Side-chain swaps in a nanobody modelled against a KTSC domain-containing protein

The target was a KTSC domain-containing protein from Alphaproteobacteria, possibly a single domain of it.

Target sequence: MTYVQSSALEQVSYDSDAQTLVATFRDSGRTYVYDDVPMEVYDGLLFADSLGAYFNTHIRDRFLYREI

Starting nanobody, numbered sequentially along the chain: EVQLQASGGGLVQAGGSLRLSCAASGRSFSSYVSAWFRQAPGKEREFVTAIGLSGGYSSYTDSVKGRFTISRDNAKNTVYLEMNSLKPEDTAVYYCATFRASTGMRVRVESTYNYWGQGTQVTVSS

In silico complex, binder last:
């Protein structure tokens, strides 16, 4: 589990075998599991200058998810 | 544990090309960011390039953009560096390095990388 420097994201982790991304949001404290996130999308997050901006553009509304 | 073996260095004339390989053993490489660093005589080791897990994202230091290409083959657990249009200032020992992917880590920073190969010498004659 990885803590990130972002106003929107508190924590992000990724399971490449399951292709699931888990994100915890700083302001709500809520945690979501995003399904079927390709490794390439996670790579973009790893290389992004702004983790929050990348997440909002490429992940947030692009994959099915559930709150946990 | 990951063990890295760099190879493919040698002596080449300016304008020439070389291909370096970095083979990983011990574990699958697919969850690791991989990079090349280099150290010229009398200088600190510097970042050259890094590649993400899928090979879709890469980063390059400015002095090698357009001339060097990093790639990976996860089935072979190997990372490659194609070096074209080589210049004498590219002369250095080239090191491959990896770390298990984690957000918030700086891919250009030497201390991010946990596993290092022994290095391979590249010498570019004028």
């Amino acid at each position: 589990m990885t803590y990130v420097q972002s106003s929107a994201l508190e924590q992000v982790s990724y399971d490449s075998d399951a292709q699931t991304l888990v994100a915890t949001f700083r302001d709500s404290g809520r945690t979501y599991v995003y399904d079927d996130v390709p490794m390439e999308v996670y790579d973009g997050l790893l290389f992004a200058d702004s983790l929050g901006a990348y997440f909002n553009t490429h992940i947030r509304d692009r994959f099915l998810y559930r709150e946990i | 544990e990951v063990q890295l073996q760099a190879s493919g260095g040698g002596l080449v004339q300016a304008g020439g090309s070389l291909r370096l390989s970095c083979a990983a053993s011990g574990r699958s490489f697919s969850s690791y960011v991989s990079a090349w660093f280099r150290q010229a005589p009398g200088k600190e080791r510097e970042f050259v390039t890094a590649i993400g897990l899928s090979g879709g994202y890469s980063s390059y230091t400015d002095s090698v953009k357009g001339r060097f290409t990093i790639s990976r083959d996860n089935a072979k657990n190997t990372v490659y560096l194609e070096m074209n249009s080589l210049k004498p200032e590219d002369t250095a020992v080239y090191y491959c390095a990896t770390f298990r992917a984690s957000t918030g880590m700086r891919v250009r920073v030497e201390s991010t990388y946990n596993y290092w190969g022994q290095g391979t010498q590249v010498t570019v004659s004028s």

All structures and binding effects described here are model predictions, and experiments might show otherwise.

The first design placed lysine at Gly56 in the nanobody's CDR2 and aspartate at Ser102 in CDR3. The modelled interface improved. The starting nanobody had lacked a reliable docking position, whereas Lys56 now lay against target Glu40 in a salt bridge, and Asp102 grazed target Tyr14. Charge pairing may have helped, although neither swap was tested alone. This design became the incumbent.

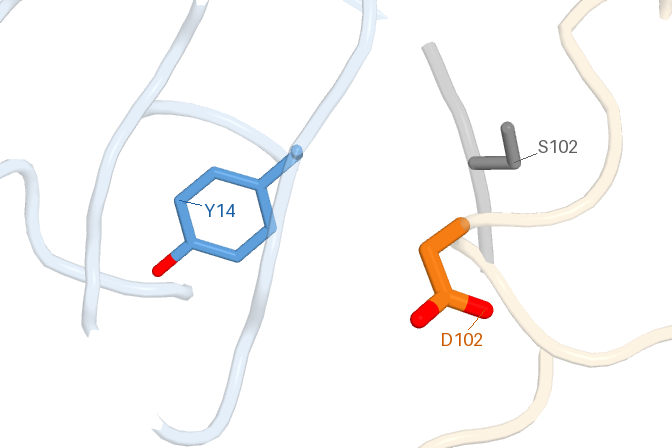
Aspartate in place of Ser102 near target Tyr14, with the old binder overlaid on the new pose (old side chain gray, new orange, target blue). Each close-up shows one of several predicted models, with close polar atoms joined by dashes; a bond that most other predictions lack is treated as absent in the text.

Serine in place of Thr103 in CDR3 left computed binding essentially unchanged. Threonine had only brushed target Thr2, and serine made no lasting contact, so the lost methyl group apparently contributed little. The incumbent stayed.

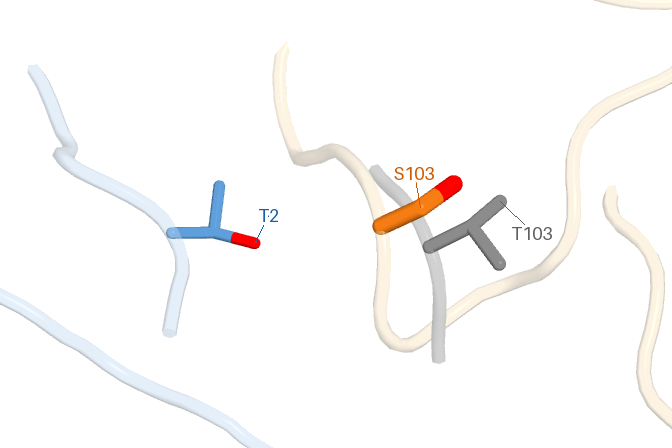
Serine in place of Thr103, with target Thr2.

Lysine in place of Gly52 in CDR2 was predicted to be damaging. Glycine had sat at the edge of contact with Asp43 and Phe47 of the target helix, and with lysine the nanobody no longer docked convincingly. Despite the nearby acid, the position probably lacked room for a side chain or needed glycine's backbone flexibility. Gly52 was kept.

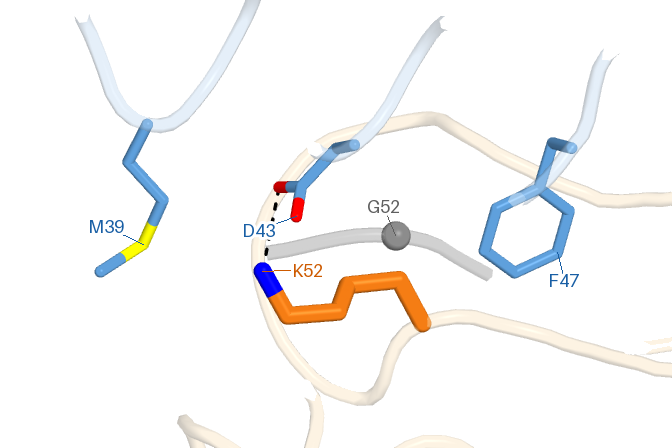
Lysine in place of Gly52, with target Met39, Asp43 and Phe47.

Asparagine in place of Ser54 in CDR2 was predicted to be tolerated. Serine had hydrogen-bonded to target Asp43 through backbone and side chain, while asparagine merely skimmed Glu40 and Asp43. Nanobody Lys56 also lost its hold on Glu40, but Asp102 settled against target Tyr14, perhaps compensating. The incumbent was retained.

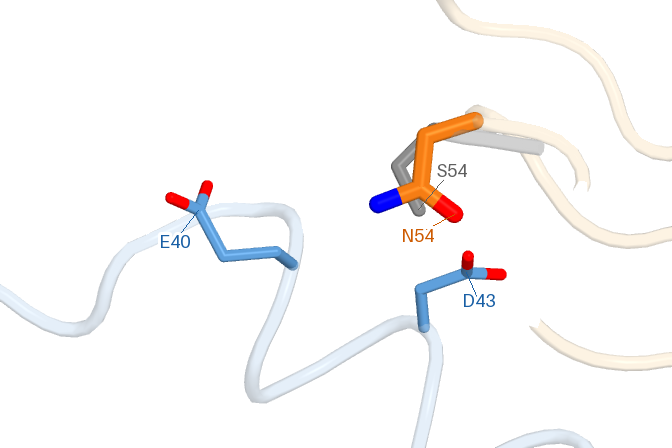
Asparagine in place of Ser54, with target Glu40 and Asp43.

With serine in place of Tyr57 in CDR2 and isoleucine in place of Val107 in CDR3, computed binding held level. Serine kept tyrosine's contacts with target Asp43 and Phe47 but not Gly44, while the larger isoleucine added Leu46 to valine's contact with Phe47. The Lys56 salt bridge disappeared, but nanobody Ser54 reached target Met39, Met105 reached Gln11, and Ala101 paired its backbone with that of Tyr14. Gains and losses seemed to cancel, and neither swap was kept.

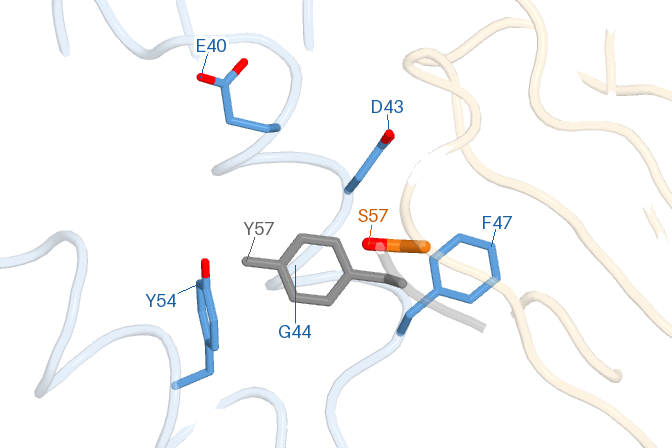
Serine in place of Tyr57, with target Glu40, Asp43, Gly44, Phe47 and Tyr54.

The next design had glycine in place of Ser54, isoleucine in place of Tyr57 and tyrosine in place of Ser58, all in CDR2. The modelled interface deteriorated, and no dependable pose remained. The swaps removed a hydroxyl bonded to target Asp43 and a ring resting on the helix, and added bulk near Phe47. Their effects could not be separated, and all were discarded.

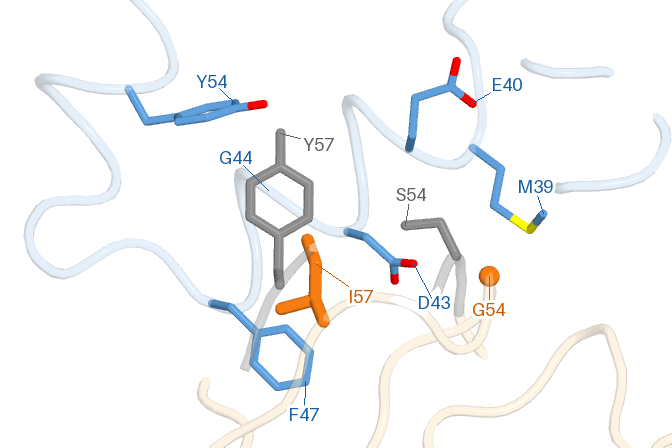
Isoleucine in place of Tyr57 and glycine in place of Ser54, with target Met39, Glu40, Asp43, Gly44, Phe47 and Tyr54.

Asparagine in place of Gly52 with methionine in place of Leu53 sent computed binding sharply down. Leucine had rested on target Met39 and Asp43, with a backbone hydrogen bond to the latter, but this design found no settled position. Given the lysine result, replacing Gly52 was the likelier cause, though methionine was not tested separately. The incumbent stood.

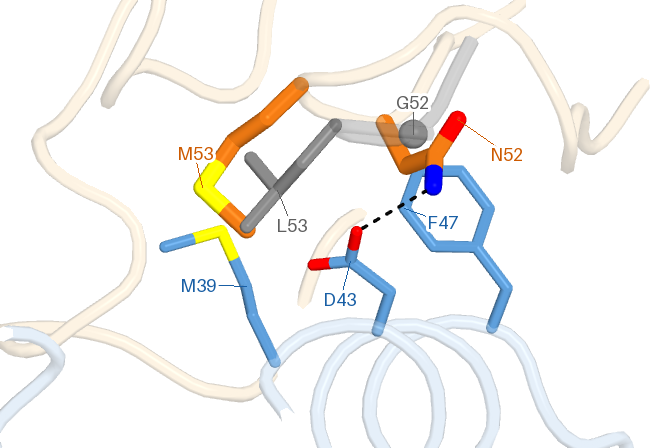
Methionine in place of Leu53 and asparagine in place of Gly52, with target Met39, Asp43 and Phe47.

Alanine in place of Gly52, isoleucine in place of Ser58 and lysine in place of Val107 were together computed to be strongly unfavorable. Docking again became uncertain. Even a methyl group may have been too much at position 52, but the design also put a charge where valine had met the nonpolar ring of target Phe47, and enlarged a residue near that ring. None was carried forward.

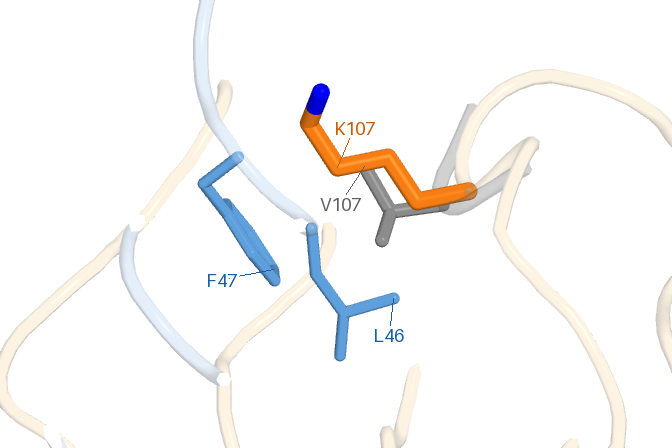
Lysine in place of Val107, with target Leu46 and Phe47.

Alanine in place of Leu53 was predicted to be advantageous. It gave up leucine's packing against target Asp43 but kept the Met39 contact and the backbone hydrogen bond to Asp43. Nanobody Ser54 now pressed against Glu40 and Asp43, and Ala101 against Met39, suggesting that the smaller residue let its neighbors approach the helix. This design became the incumbent.

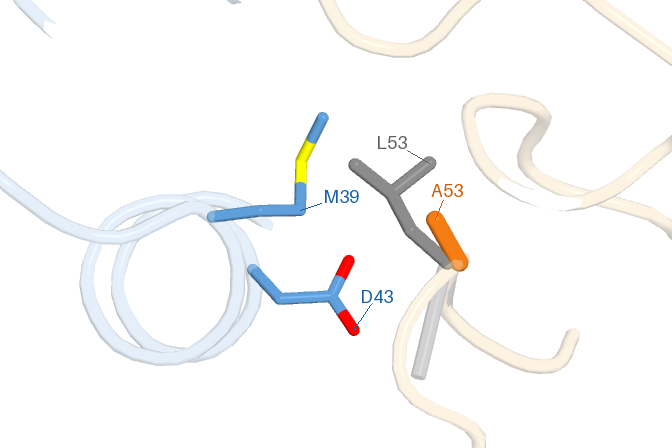
Alanine in place of Leu53, with target Met39 and Asp43.

Tyrosine in place of Gly104 in CDR3 made no appreciable difference to computed binding. Glycine had hardly reached target Tyr42 and Leu46. Tyrosine lay against Val12, Leu46 and Leu51 and made backbone hydrogen bonds to Val12 and Tyr42, while nanobody Asp102 traded packing on target Tyr14 for backbone pairing with it. However, nanobody Ala101 lost its Met39 contact and its hydrogen bond to Tyr42, possibly offsetting these gains. The incumbent stayed.

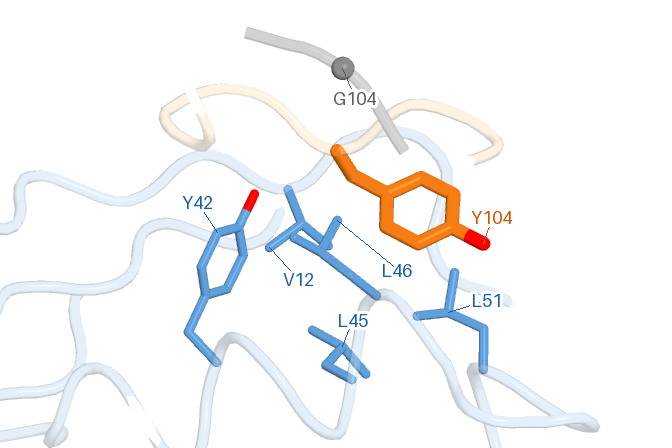
Tyrosine in place of Gly104, with target Val12, Tyr42, Leu45, Leu46 and Leu51 and the old binder overlaid on the new pose.

Another design combined leucine in place of Ala53, alanine in place of Ser58 and tyrosine in place of Gly104. Computed binding went up. Tyr104 and Asp102 made the same new contacts as before, and the restored Leu53 spanned target Met39, Tyr42 and Asp43, although the packing that Ser54 and Ala101 had gained with Ala53 was lost. Ala58, like serine, only grazed Phe47. This time nanobody Ala101 kept its hydrogen bond to Tyr42. Since tyrosine alone had been neutral, the benefit apparently needed one or both accompanying swaps. All three entered the new incumbent.

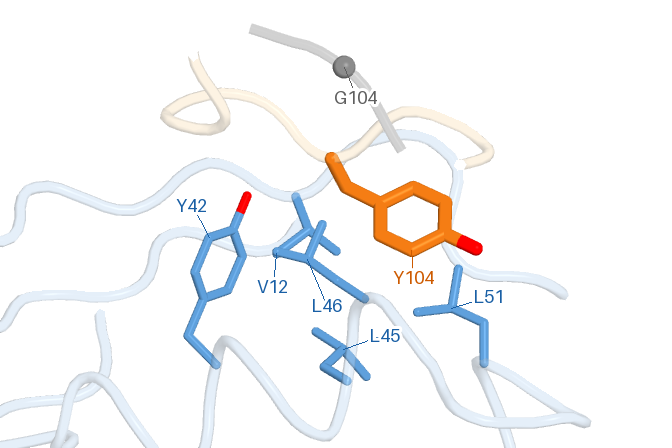
Tyrosine in place of Gly104, with target Val12, Tyr42, Leu45, Leu46 and Leu51 and the old binder overlaid on the new pose.

Valine in place of Tyr57, lysine in place of Arg100 and serine in place of Thr103 were jointly predicted to be tolerated. Valine lost most of tyrosine's helix contact, and CDR3 position 100 stayed clear of the target. Ser103, whose predecessor had touched only lightly, met target Ser13 and made a backbone hydrogen bond to Tyr42. Nearby packing was reshuffled, with nanobody Leu53 gaining target Tyr14 and Val33 losing Phe47, among other shifts. The swaps were not adopted.

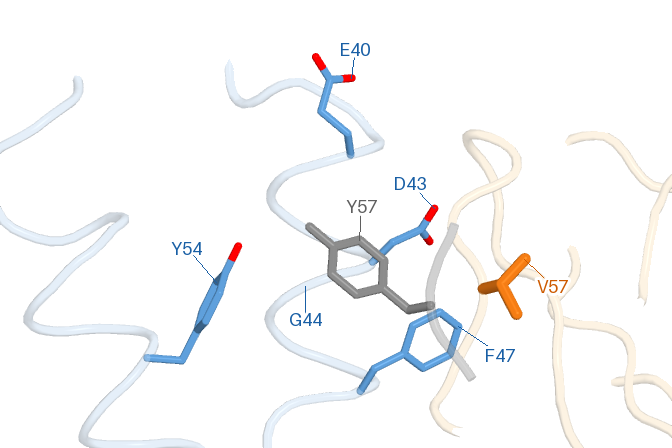
Valine in place of Tyr57, with target Glu40, Asp43, Gly44, Phe47 and Tyr54.

The modelled interface was about as good with lysine in place of Ser30 in CDR1 and asparagine in place of Ser54. Lysine exchanged a faint contact with target Met39 for a salt bridge to Asp17, while asparagine again lost serine's hydrogen bonds to Asp43. Because Asn54 had been neutral earlier, the new bridge probably added little. The incumbent remained.

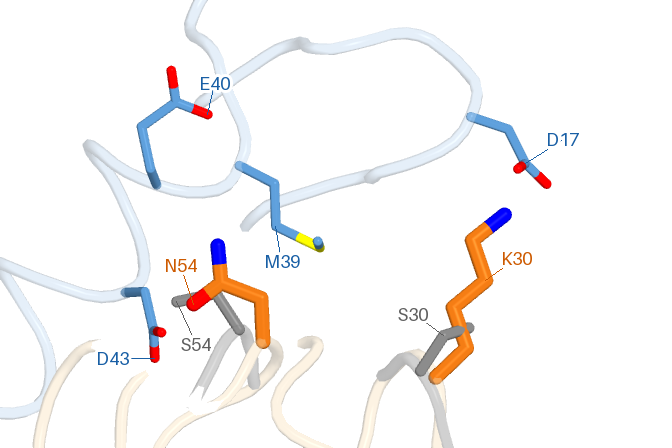
Asparagine in place of Ser54 and lysine in place of Ser30, with target Asp17, Met39, Glu40 and Asp43.

Asparagine in place of Ser30 did not noticeably move computed binding. Both residues only brushed target Met39, consistent with a peripheral position, and serine was kept.

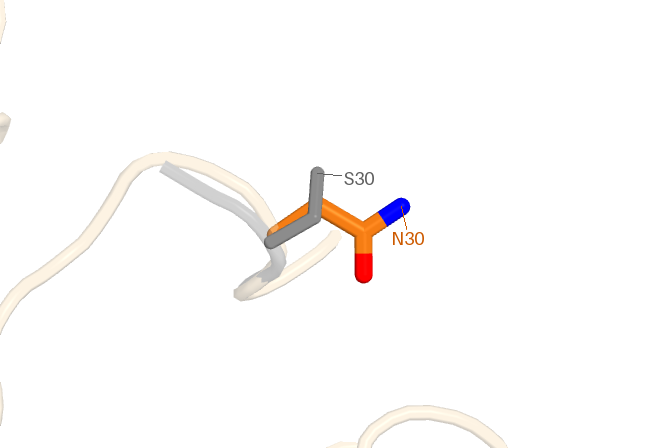
Asparagine in place of Ser30, with no target residue close enough to be drawn.

Isoleucine in place of Val33 in CDR1, glutamate in place of Lys56 and phenylalanine in place of Ser59 in CDR2 were computed to be unfavorable together. Positions 33 and 59 still lay against target Phe47, and isoleucine also reached Leu46. Glu56, however, replaced the salt bridge with a negative charge beside Glu40. Repulsion was a plausible cause, since simply losing the bridge had been tolerated. The design was set aside.

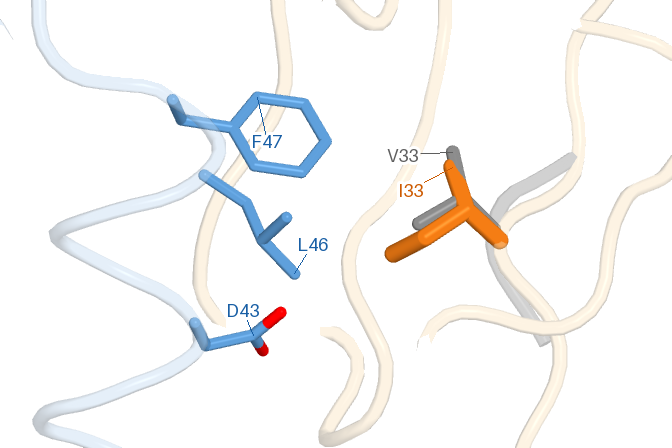
Isoleucine in place of Val33, with target Asp43, Leu46 and Phe47.

Isoleucine in place of Leu53 was predicted to be neutral. It lost target Tyr42 but preserved the packing on Met39 and Asp43 and the backbone hydrogen bond, while nanobody Ser54 gained packing against Asp43. Either branched shape seemed to fit, and leucine stayed.

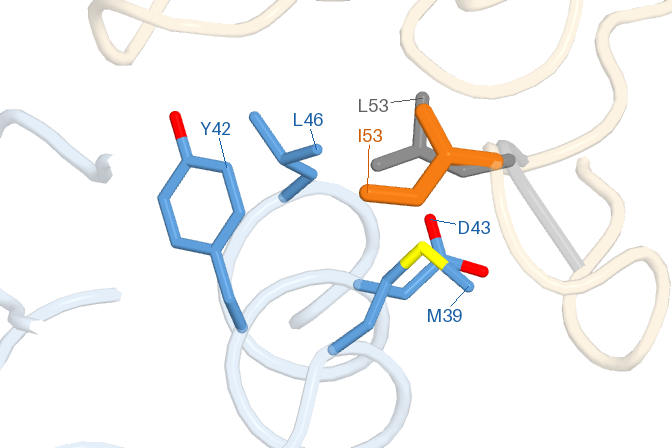
Isoleucine in place of Leu53, with target Met39, Tyr42, Asp43 and Leu46.

With asparagine in place of Ser31 in CDR1 and aspartate in place of both Gly55 and Tyr57, computed binding went down. Asn31 turned a slight contact with target Ser16 into a hydrogen bond, but Asp55 lost glycine's light touch on Asp43. Asp57 still met Asp43 and Phe47, now bringing like charges together, and nanobody Val33 left Phe47. As serine and valine had been tolerated at position 57, added charge seemed a likelier cause than the missing ring. The incumbent was kept.

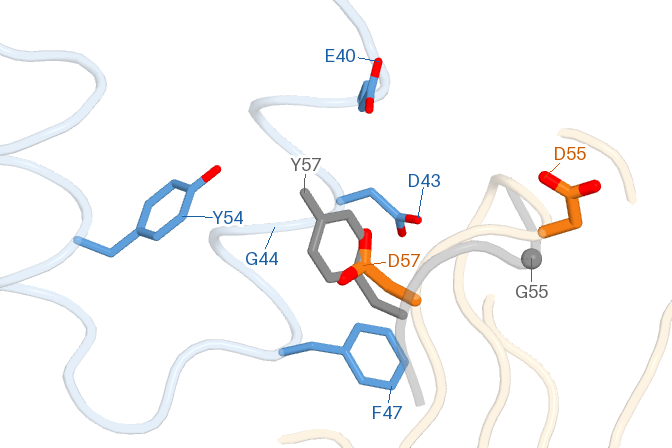
Aspartate in place of both Tyr57 and Gly55, with target Glu40, Asp43, Gly44, Phe47 and Tyr54.

Aspartate in place of Gly52 with tyrosine in place of Lys56 was predicted to be severely damaging. No credible pose survived. The design put an acidic side chain where glycine had approached target Asp43 and removed the charge partner of Glu40, so either swap could have contributed. Both were rejected.

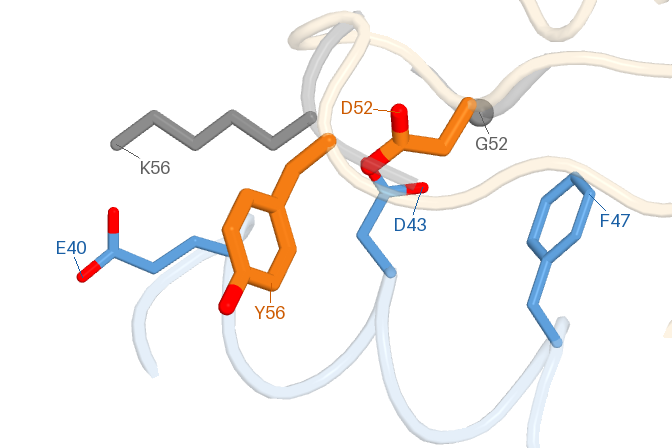
Aspartate in place of Gly52 and tyrosine in place of Lys56, with target Glu40, Asp43 and Phe47.

The best design overall carried Lys56, Ala58, Asp102 and Tyr104, with Leu53 restored. Its computed binding was far better than that of the starting nanobody, and its interface was modelled with moderate confidence.

Final sequence: EVQLQASGGGLVQAGGSLRLSCAASGRSFSSYVSAWFRQAPGKEREFVTAIGLSGKYASYTDSVKGRFTISRDNAKNTVYLEMNSLKPEDTAVYYCATFRADTYMRVRVESTYNYWGQGTQVTVSS

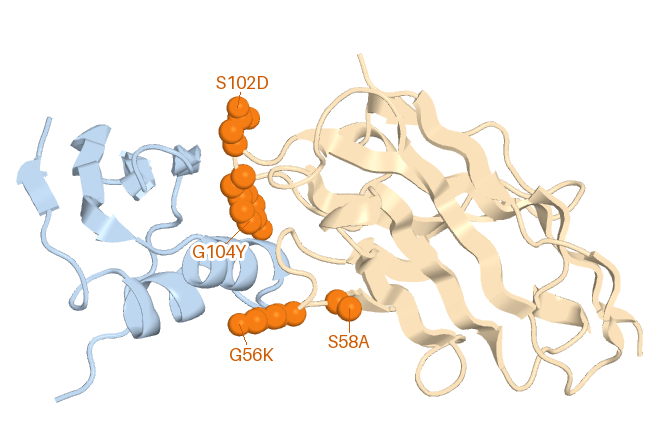
The final complex, with the target pale blue, the binder pale orange and side chains that differ from the start as orange spheres.

The predictions favored a binder that covered the target helix from Met39 to Phe47 and paired with the strand from Val12 to Tyr14. Target Phe47 was surrounded by uncharged nanobody residues, namely Val33, Ala50, Tyr57, Ser59 and Val107, although the ring at position 57 was replaceable. Position 53 suited a nonpolar side chain against Met39, with its backbone bonded to Asp43. The acidic Glu40 and Asp43 were complemented by Lys56 and Ser54, though neither interaction was indispensable. In CDR3, the backbones of Asp102 and Tyr104 engaged the strand, Ala101 bonded to Tyr42, and the Tyr104 ring covered Val12, Leu46 and Leu51, an arrangement favored when Leu53 and Ala58 accompanied it.

The predictions argued most consistently for keeping Gly52, since every design replacing it lost its pose. Less directly, because those swaps came in groups, they disfavored acidic residues at positions 55 to 57, bulk at position 58 and charge at position 107 beside target Phe47.